User: The target is the addiction module toxin RelE from Burkholderiales: MTWNVVYFNDQVKREVFELPDGILASYLRLVDIMEEFGADLRMPHSRAMGDGLFELRPRGEEGIGRVFYCMHVNRQVVVLHSFVKKTQETPRNELSKARKRLKEVQRSKEVVRNG

The starting binder is an antibody Fv: VH: EVQLVESGGGLVQPGGSLRLSCAASGFTVKSSFMNWVRQAPGKGLEWVGEIANINGELTTHYAESVKGRFTISRDDSKNSLYLQMNSLKTEDTAVYYCARARFVRLTDLSLVKVFDPWGQGTTVTVSS VL: DIVMTQTPLSLSVTPGQPASISCKSSQSIKKIARVSYFNWVLQKPGQSPQRLIYEVSNRASGVPDRFSGSGSGTDFTLKISRVEAEDVGVYYCMQNRYGSTFGQGTKLEIK

The predicted pose of the binder on its target:
């Protein structure tokens, strides 16, 4: 069964694609695993954040990225927000942004077409 | 300015060894996907291998034709990439290029993994 | 162990005429999360290889707009709408998702 990784909008896609190359490559490897084996199974480096929000932690020489995502209808993994962690603490504004977009996705019963 | 400069090529007998170097400037080898590619005289391009840090682990991969004989390494303090070639054969005669793989953003929000830049190449001749 | 097969292996083209190069892969070169692992490389006479073109309507910096690429999965095409003398060289398709593999090359010459 194949899952599809999509992006909430063009801004989110642009932000992910602007991650440093090492972090981006690690993210793409994790996404490859998700698309092949499913988003909610034995995913290494994924953490549940509550309320249907999940976090990937791609590691590169540049640091650790944070990529927030959710699962949606029709086997979609919807990427909601990304940033590079500069400190041990997750800024509340980054999490708030991801949760706001999560609610928008959850209100829809249709597939996300941006991607 | 982003550049790669290979060195260390030369004439060597079959069964011998040679070590190639690739010095990088304008970017860090540590955070990059680094590759070796070779081109035998009058022939096309042949990928040799790759070294990269992926998700916290330094990994290498090799073409089947060189596996077990060639080793890719890097020295982050010298910002340099190396190719150790052992048990050389006449078919290893080629110009050897190093290349960085990177992701390029395109105008339509597409992303593609490409080799950019390439070095100038260094010639290895394996002959009796 | 992906094989990339180019056709033709040689082209001789009158200046101003179009050229087309086909590349077929032994397995699909799948995108991951909208990222492509297929591209074209040009090696001009006496020079190192250089990146050329990625997909339809997308070119490396400095590549003229007469170059375009198309295709997906296993079938890819590079087109040059109007060949010029500076376009001579050997064109390679490549994939870099499963290790890296090059096609055999297509030598483009001007009549």
């Amino acid at each position: 069964m194949t899952w599809n990784v999509v992006y909430f909008n063009d801004q989110v896609k642009r932000e992910v694609f602007e991650l440093p190359d090492g972090i981006l490559a690690s993210y793409l490897r994790l996404v490859d695993i998700m698309e092949e084996f499913g988003a909610d199974l034995r995913m290494p480096h994924s953490r549940a954040m509550g309320d249907g929000l999940f976090e990937l932690r791609p590691r590169g020489e540049e640091g650790i990225g944070r990529v927030f995502y959710c699962m949606h209808v029709n086997r979609q993994v919807v990427v909601l927000h990304s940033f590079v962690k500069k400190t041990q603490e997750t800024p509340r504004n980054e999490l708030s942004k991801a949760r706001k977009r999560l609610k928008e996705v959850q209100r829809s019963k249709e597939v996300v077409r941006n991607g | 300015e982003v550049q790669l400069v290979e060195s260390g090529g030369g004439l060597v007998q079959p069964g011998g060894s040679l070590r190639l170097s690739c010095a990088a400037s304008g970017f860090t080898v540590k955070s990059s996907f680094m590759n070796w590619v070779r081109q035998a005289p009058g022939k096309g391009l042949e990928w040799v291998g790759e070294i990269a840090n992926i998700n916290g682990e330094l990994t290498t991969h090799y073409a089947e034709s060189v596996k077990g004989r060639f080793t890719i390494s890097r020295d982050d303090s010298k910002n340099s990439l190396y190719l150790q070639m052992n048990s050389l054969k006449t078919e290893d005669t080629a110009v050897y290029y190093c290349a960085r793989a990177r992701f390029v953003r395109l105008t339509d929000l597409s992303l593609v993994k490409v080799f950019d830049p390439w070095g100038q190449g260094t010639t290895v001749t394996v002959s009796s | 162990d992906i094989v990339m097969t180019q056709t033709p292996l040689s082209l001789s083209v009158t200046p101003g005429q179009p050229a087309s190069i086909s590349c077929k892969s032994s397995q699909s070169i799948k995108k991951i999360a909208r990222v492509s692992y297929f591209n074209w490389v040009l090696q001009k006479p006496g020079q190192s290889p250089q990146r050329l073109i990625y997909e339809v309507s997308n070119r490396a910096s400095g590549v003229p707009d007469r170059f375009s690429g198309s295709g997906s999965g296993t079938d890819f095409t590079l087109k040059i709408s109007r060949v010029e003398a500076e376009d001579v060289g050997v064109y390679y398709c490549m994939q870099n998702r499963y290790g890296s593999t090059f096609g055999q090359g297509t030598k483009l010459e001007i009549k």

Where do they meet?

Model: Mostly along a helical stretch of the target from Asp10 to Glu35, where hydrophobic Phe17, Leu24, Leu28 and Val31 lie among charged residues. Strand residues Val5 and Tyr7 and a loop bearing Arg59 and Glu61 extend the site. All the structures and binding effects described here are predicted, and none is measured.

Binder residues carry H: for the heavy chain or L: for the light, and target residues have no prefix. Numbering runs sequentially along each chain rather than by an antibody scheme. Each variant is compared with the baseline, the best design so far.

User: Describe how the L:Y37F variant binds compared with the starting design.

Model: It is predicted to bind more tightly, and becomes the baseline. This CDR-L1 residue only grazes Leu28, with or without its hydroxyl. Elsewhere, H:Phe103 gains contact with Asp21, so the benefit may be indirect; the contacts at the mutated position don't explain it.

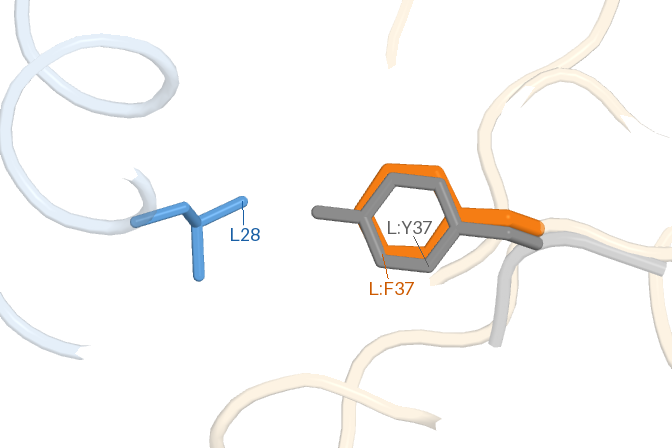
L:Y37F beside Leu28, with the old side chain in gray, the new one in orange and the target in blue. In every panel, a dashed line is a polar contact in that particular model; only those that persist from model to model count as bonds in the text.

User: Does H:N53Q lose or gain affinity relative to the baseline?

Model: Neither, to any clear degree, in the predictions. H:Asn53 in CDR-H2 rests against Glu61 and hydrogen-bonds to it. The longer glutamine keeps the hydrogen bond, which may be all this position needs. The baseline retains asparagine.

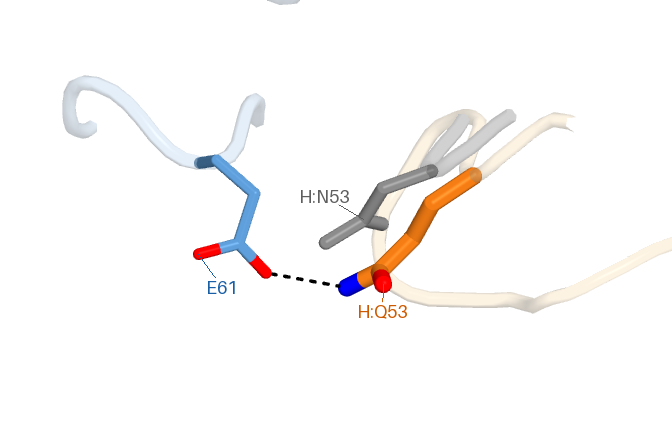
H:N53Q beside the target's Glu61.

User: How does binding shift, if at all, with H:L111I?

Model: Predicted binding stays about level, so leucine remains. Either isomer at this CDR-H3 position lies against Phe17, suggesting that the ring accepts both hydrophobic shapes. H:Arg105 also trades its salt bridge with Glu18 for one with Asp21 and gains a hydrogen bond to the Leu19 backbone, with no evident net benefit.

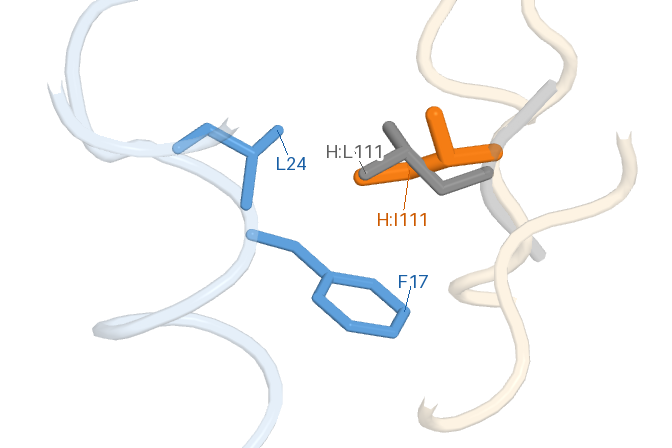
H:L111I with the target's Phe17 and Leu24.

User: True or false: the H:N55Q variant binds less tightly than the baseline.

Model: True, it is predicted to bind far less tightly, and is dropped. H:Asn55 in CDR-H2 uses its backbone to hydrogen-bond with Ser26 and with the backbone of Arg59. The glutamine variant cannot be placed reliably, so its contacts are unknown. Perhaps the extra methylene is hard to fit where the two backbones come so close.

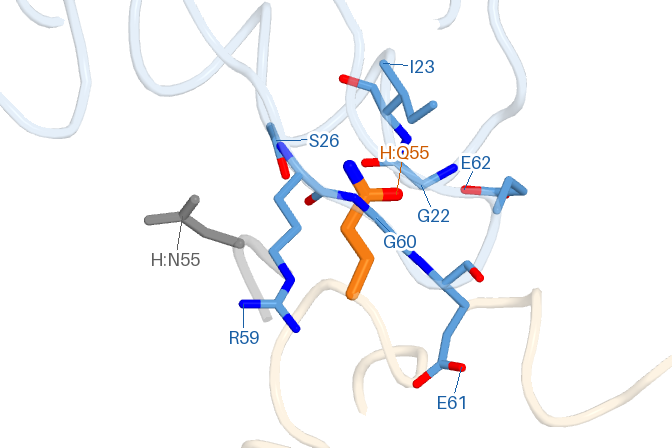
H:N55Q laid onto the earlier design's pose, with target residues including Ser26, Arg59 and Glu61.

User: How does H:N55D compare with the baseline?

Model: It binds more tightly in the predictions, and is carried forward. Aspartate is about the size of asparagine but negatively charged. The backbone bond to Arg59 goes, while the new residue hydrogen-bonds to Ser26 and forms a salt bridge with Arg29. Adding a complementary charge without adding bulk probably accounts for the gain.

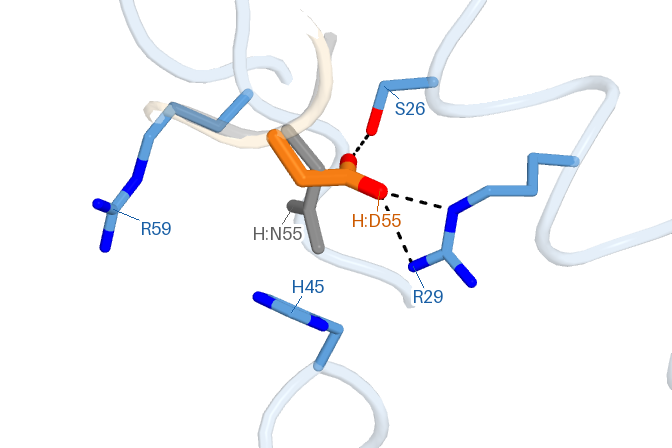
H:N55D among the target's Ser26, Arg29, His45 and Arg59.

User: Tell me whether H:K30Y loses or gains affinity.

Model: It loses a great deal of predicted affinity, so lysine stays. H:Lys30 in CDR-H1 lies along Glu61 and forms a salt bridge with it, whereas the uncharged tyrosine only brushes it. The H:Asp55 salt bridge to Arg29 and the H:Phe103 backbone hydrogen bond to Asp21 also disappear. The lysine's charge pairing may therefore help position other heavy-chain loops.

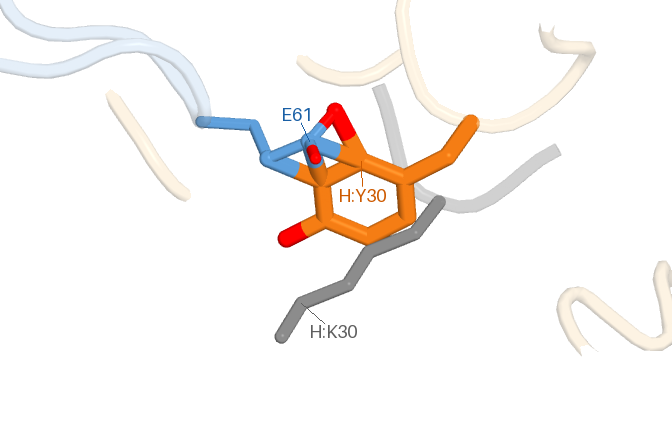
H:K30Y next to the target's Glu61.

User: Is there any shift in binding with H:N53H?

Model: Essentially none is predicted, and the baseline stands. Like asparagine, histidine sits against Glu61 and hydrogen-bonds to it, while H:Asp55 picks up a backbone-to-backbone bond with Arg59. Together with the glutamine result, this suggests that hydrogen-bond donors of several shapes serve about equally here.

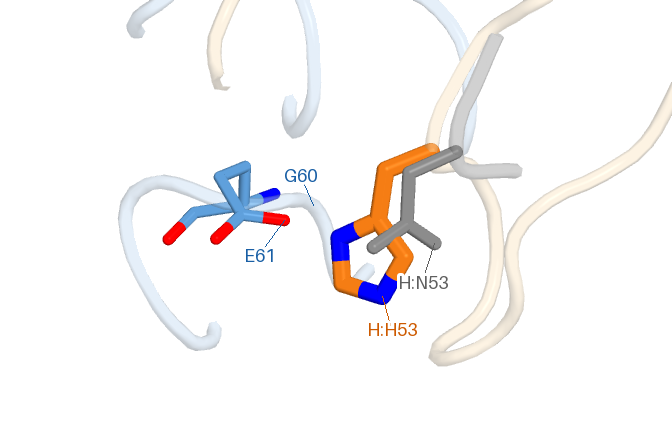
H:N53H with the target's Gly60 and Glu61.

User: True or false: L:I32F weakens binding relative to the baseline.

Model: True, predicted binding is far weaker, and isoleucine is kept. L:Ile32 in CDR-L1 nestles against Leu28, Val31 and Asp32 on the target helix. The phenylalanine variant has no trustworthy pose to compare. A broad, rigid ring may fit poorly where a branched aliphatic side chain sits, but that is only an inference.

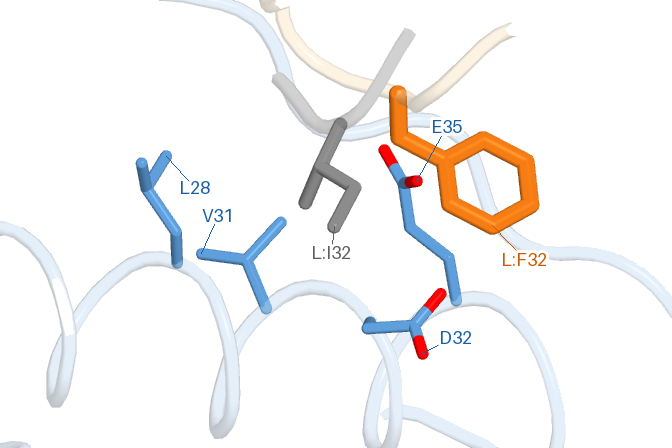
L:I32F with the target's Leu28, Val31, Asp32 and Glu35.

User: Describe how the H:D55L variant binds compared with the baseline.

Model: It is expected to bind much more weakly, so aspartate stays. Leucine has a similar branched outline, but its side chain can neither hydrogen-bond to Ser26 nor pair with the charge of Arg29. Its actual placement is uncertain. With glutamine also faring badly, the position seems to need a residue that is both short and polar.

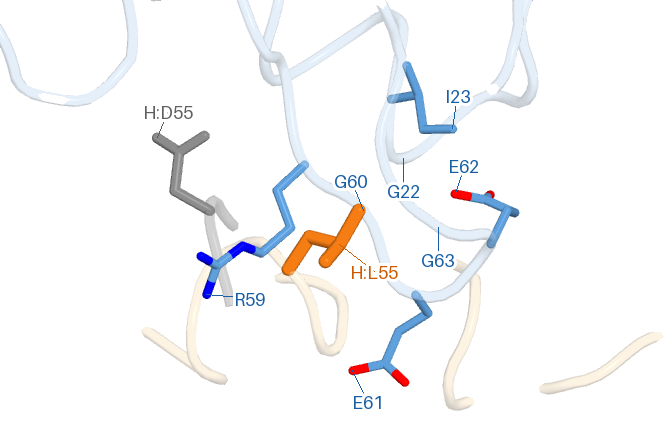
H:D55L laid onto the earlier design's pose, with target residues including Gly22, Ile23, Arg59 and Glu61.

User: Is affinity lost or gained with L:R34G?

Model: Predicted affinity is gained, and this variant becomes the baseline. L:Arg34 in CDR-L1 makes only glancing contact with Tyr7, Lys13, Phe17 and Gly115, and glycine merely skims Phe17. No new interaction explains the gain. Removing a long, positive side chain near Lys13 may ease repulsion, or glycine may let the loop settle more comfortably.

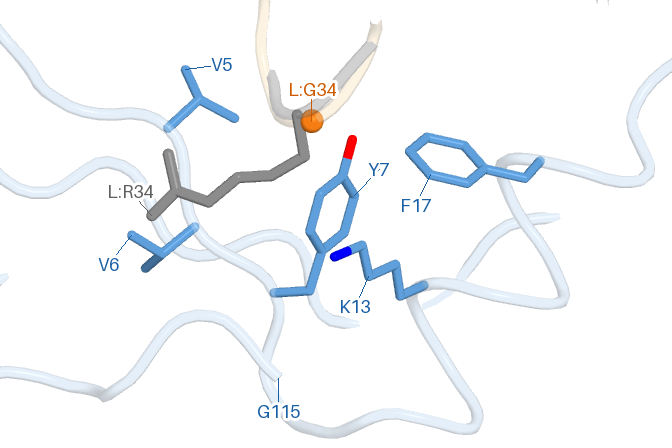
L:R34G with target residues including Tyr7, Lys13, Phe17 and Gly115.

User: Which way, if either, does binding move with L:A33V?

Model: Downward, in the predictions, so alanine remains. L:Ala33 in CDR-L1 fits against Val5 and Tyr7, and its backbone hydrogen-bonds to Tyr7. Valine still touches both and also reaches Val31, but the hydrogen bond is lost. Its added bulk plausibly holds the backbone away from the target strand.

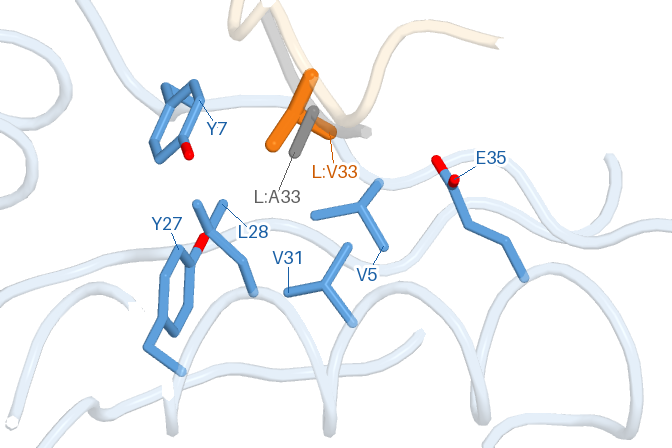
L:A33V with target residues including Val5, Tyr7 and Val31.

User: True or false: the L:I32H variant binds more tightly than the baseline.

Model: False; it is predicted to bind less tightly, and is set aside. Histidine keeps isoleucine's contacts with Leu28, Val31 and Asp32 and adds hydrogen bonds to Asp32 and Glu35, so the contacts alone don't explain the loss. Those bonds may not repay the cost of taking polar groups out of water, and a flat ring may match this surface less well.

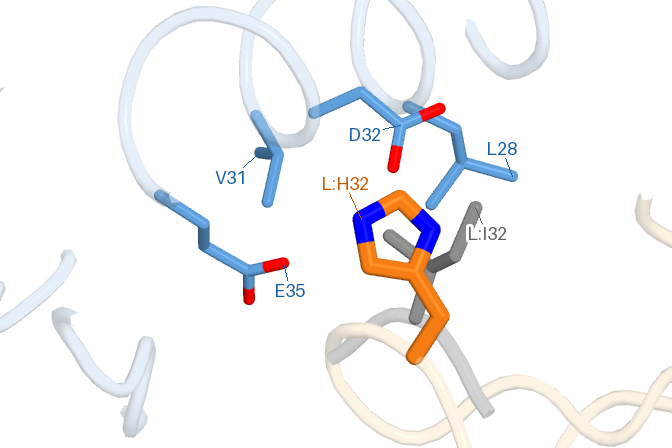
L:I32H beside the target's Leu28, Val31, Asp32 and Glu35.

User: How does the H:F103H variant bind next to the baseline?

Model: Far more weakly, as computed, so phenylalanine stays. H:Phe103 in CDR-H3 covers Asp21, Leu24, Ala25 and Leu28, with a backbone hydrogen bond to Asp21. Histidine preserves that bond and the contacts with Leu24, Ala25 and Leu28, and adds a hydrogen bond to Asp21. The likely cost is putting a smaller, more polar ring on a largely hydrophobic patch.

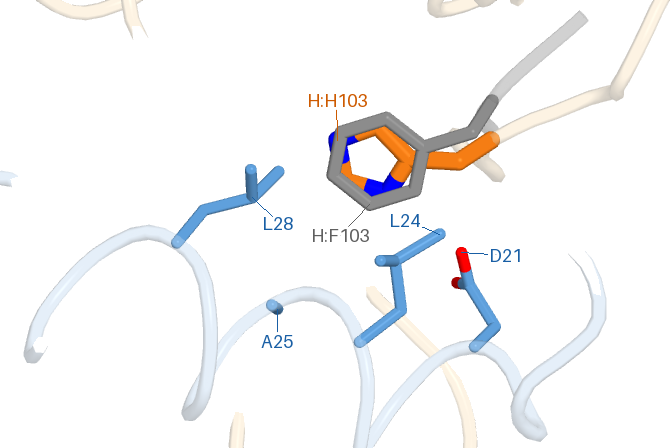
H:F103H with the target's Asp21, Leu24, Ala25 and Leu28.

User: Does L:I32Y gain affinity or lose it?

Model: The predicted loss is large, and the baseline is unchanged. Tyrosine still meets Leu28 and Val31, but leans on Glu35 instead of Asp32. Phenylalanine, histidine and tyrosine all trail isoleucine despite their differing polarity, which points to shape as the shared problem.

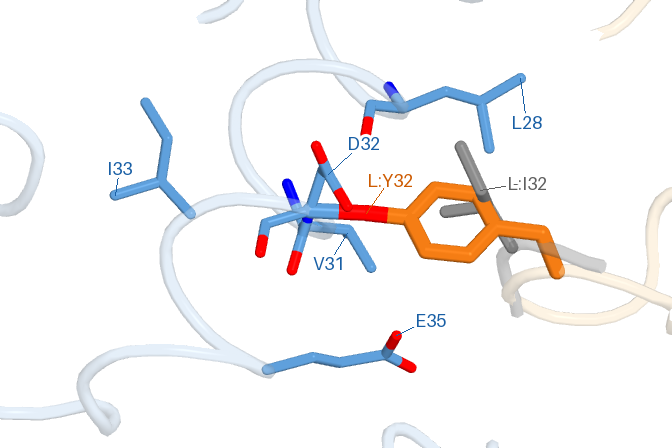
L:I32Y with target residues including Leu28, Val31, Asp32 and Glu35.

User: How does binding shift, if at all, with H:N53D?

Model: Predicted binding falls steeply, so asparagine is retained. The hydrogen bond and close contact with Glu61 vanish, and aspartate finds no stable partner on the target. L:Ala33 also loses contact with Val5. Unlike asparagine, glutamine and histidine, a charged aspartate side chain has no hydrogen to donate, and it probably repels Glu61. The substitution that helps at H:55, near an arginine, here faces an acid.

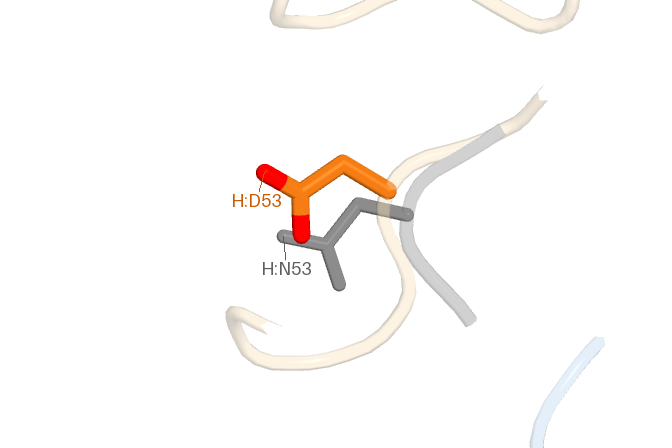
H:N53D with the old binder laid onto the new pose, where no target residue is near enough to be drawn.

User: True or false: the L:A33Y variant binds less tightly than the baseline does.

Model: True, by a wide predicted margin, and alanine stays. Tyrosine touches Val5 and Val31 and hydrogen-bonds to Glu35, but gives up alanine's contact and backbone bond with Tyr7. Neighboring L:Ile32 also comes away from Val31 and Asp32. As with valine, extra bulk appears to unseat the loop, here more severely.

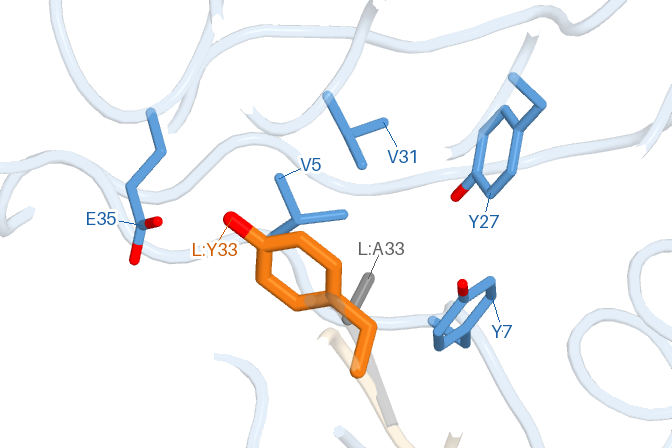
L:A33Y with target residues including Val5, Tyr7, Val31 and Glu35.

User: Which design comes out best overall?

Model: The one carrying H:N55D/L:R34G/L:Y37F. It is predicted to bind far better than the starting design, and its interface is modeled with confidence.

Its sequence is: VH: EVQLVESGGGLVQPGGSLRLSCAASGFTVKSSFMNWVRQAPGKGLEWVGEIANIDGELTTHYAESVKGRFTISRDDSKNSLYLQMNSLKTEDTAVYYCARARFVRLTDLSLVKVFDPWGQGTTVTVSS VL: DIVMTQTPLSLSVTPGQPASISCKSSQSIKKIAGVSFFNWVLQKPGQSPQRLIYEVSNRASGVPDRFSGSGSGTDFTLKISRVEAEDVGVYYCMQNRYGSTFGQGTKLEIK

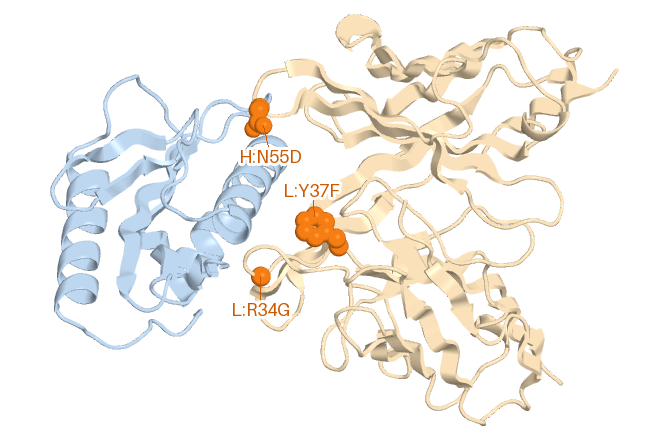
The whole final complex, with the target in pale blue, the binder in pale orange and the side chains that differ from the start as orange spheres.

User: What does this target want from a binder?

Model: The predictions favor well-fitted hydrophobic side chains on the helical face: phenylalanine at H:103 over Leu24, Ala25 and Leu28, isoleucine at L:32 against Leu28 and Val31, and leucine or isoleucine at H:111 on Phe17. In CDR-L1 they also favor alanine at L:33, whose backbone bonds to Tyr7, glycine over arginine at L:34, and phenylalanine over tyrosine at L:37.

Around that core they favor complementary polar groups: a short acid at H:55 for Ser26 and Arg29, and lysine at H:30 plus a hydrogen-bond donor at H:53 for Glu61. The final model also has salt bridges from H:Arg74 to Glu61, H:Arg105 to Glu18 and L:Arg97 to Asp32, though no variant mutates those residues.

They disfavor rings at L:32, added bulk at L:33, histidine at H:103, tyrosine at H:30, an acid at H:53, and a longer or nonpolar side chain at H:55. At L:32, L:33 and H:103, predicted binding falls even when a mutation adds hydrogen bonds, so preserving the nonpolar fit there appears to matter more.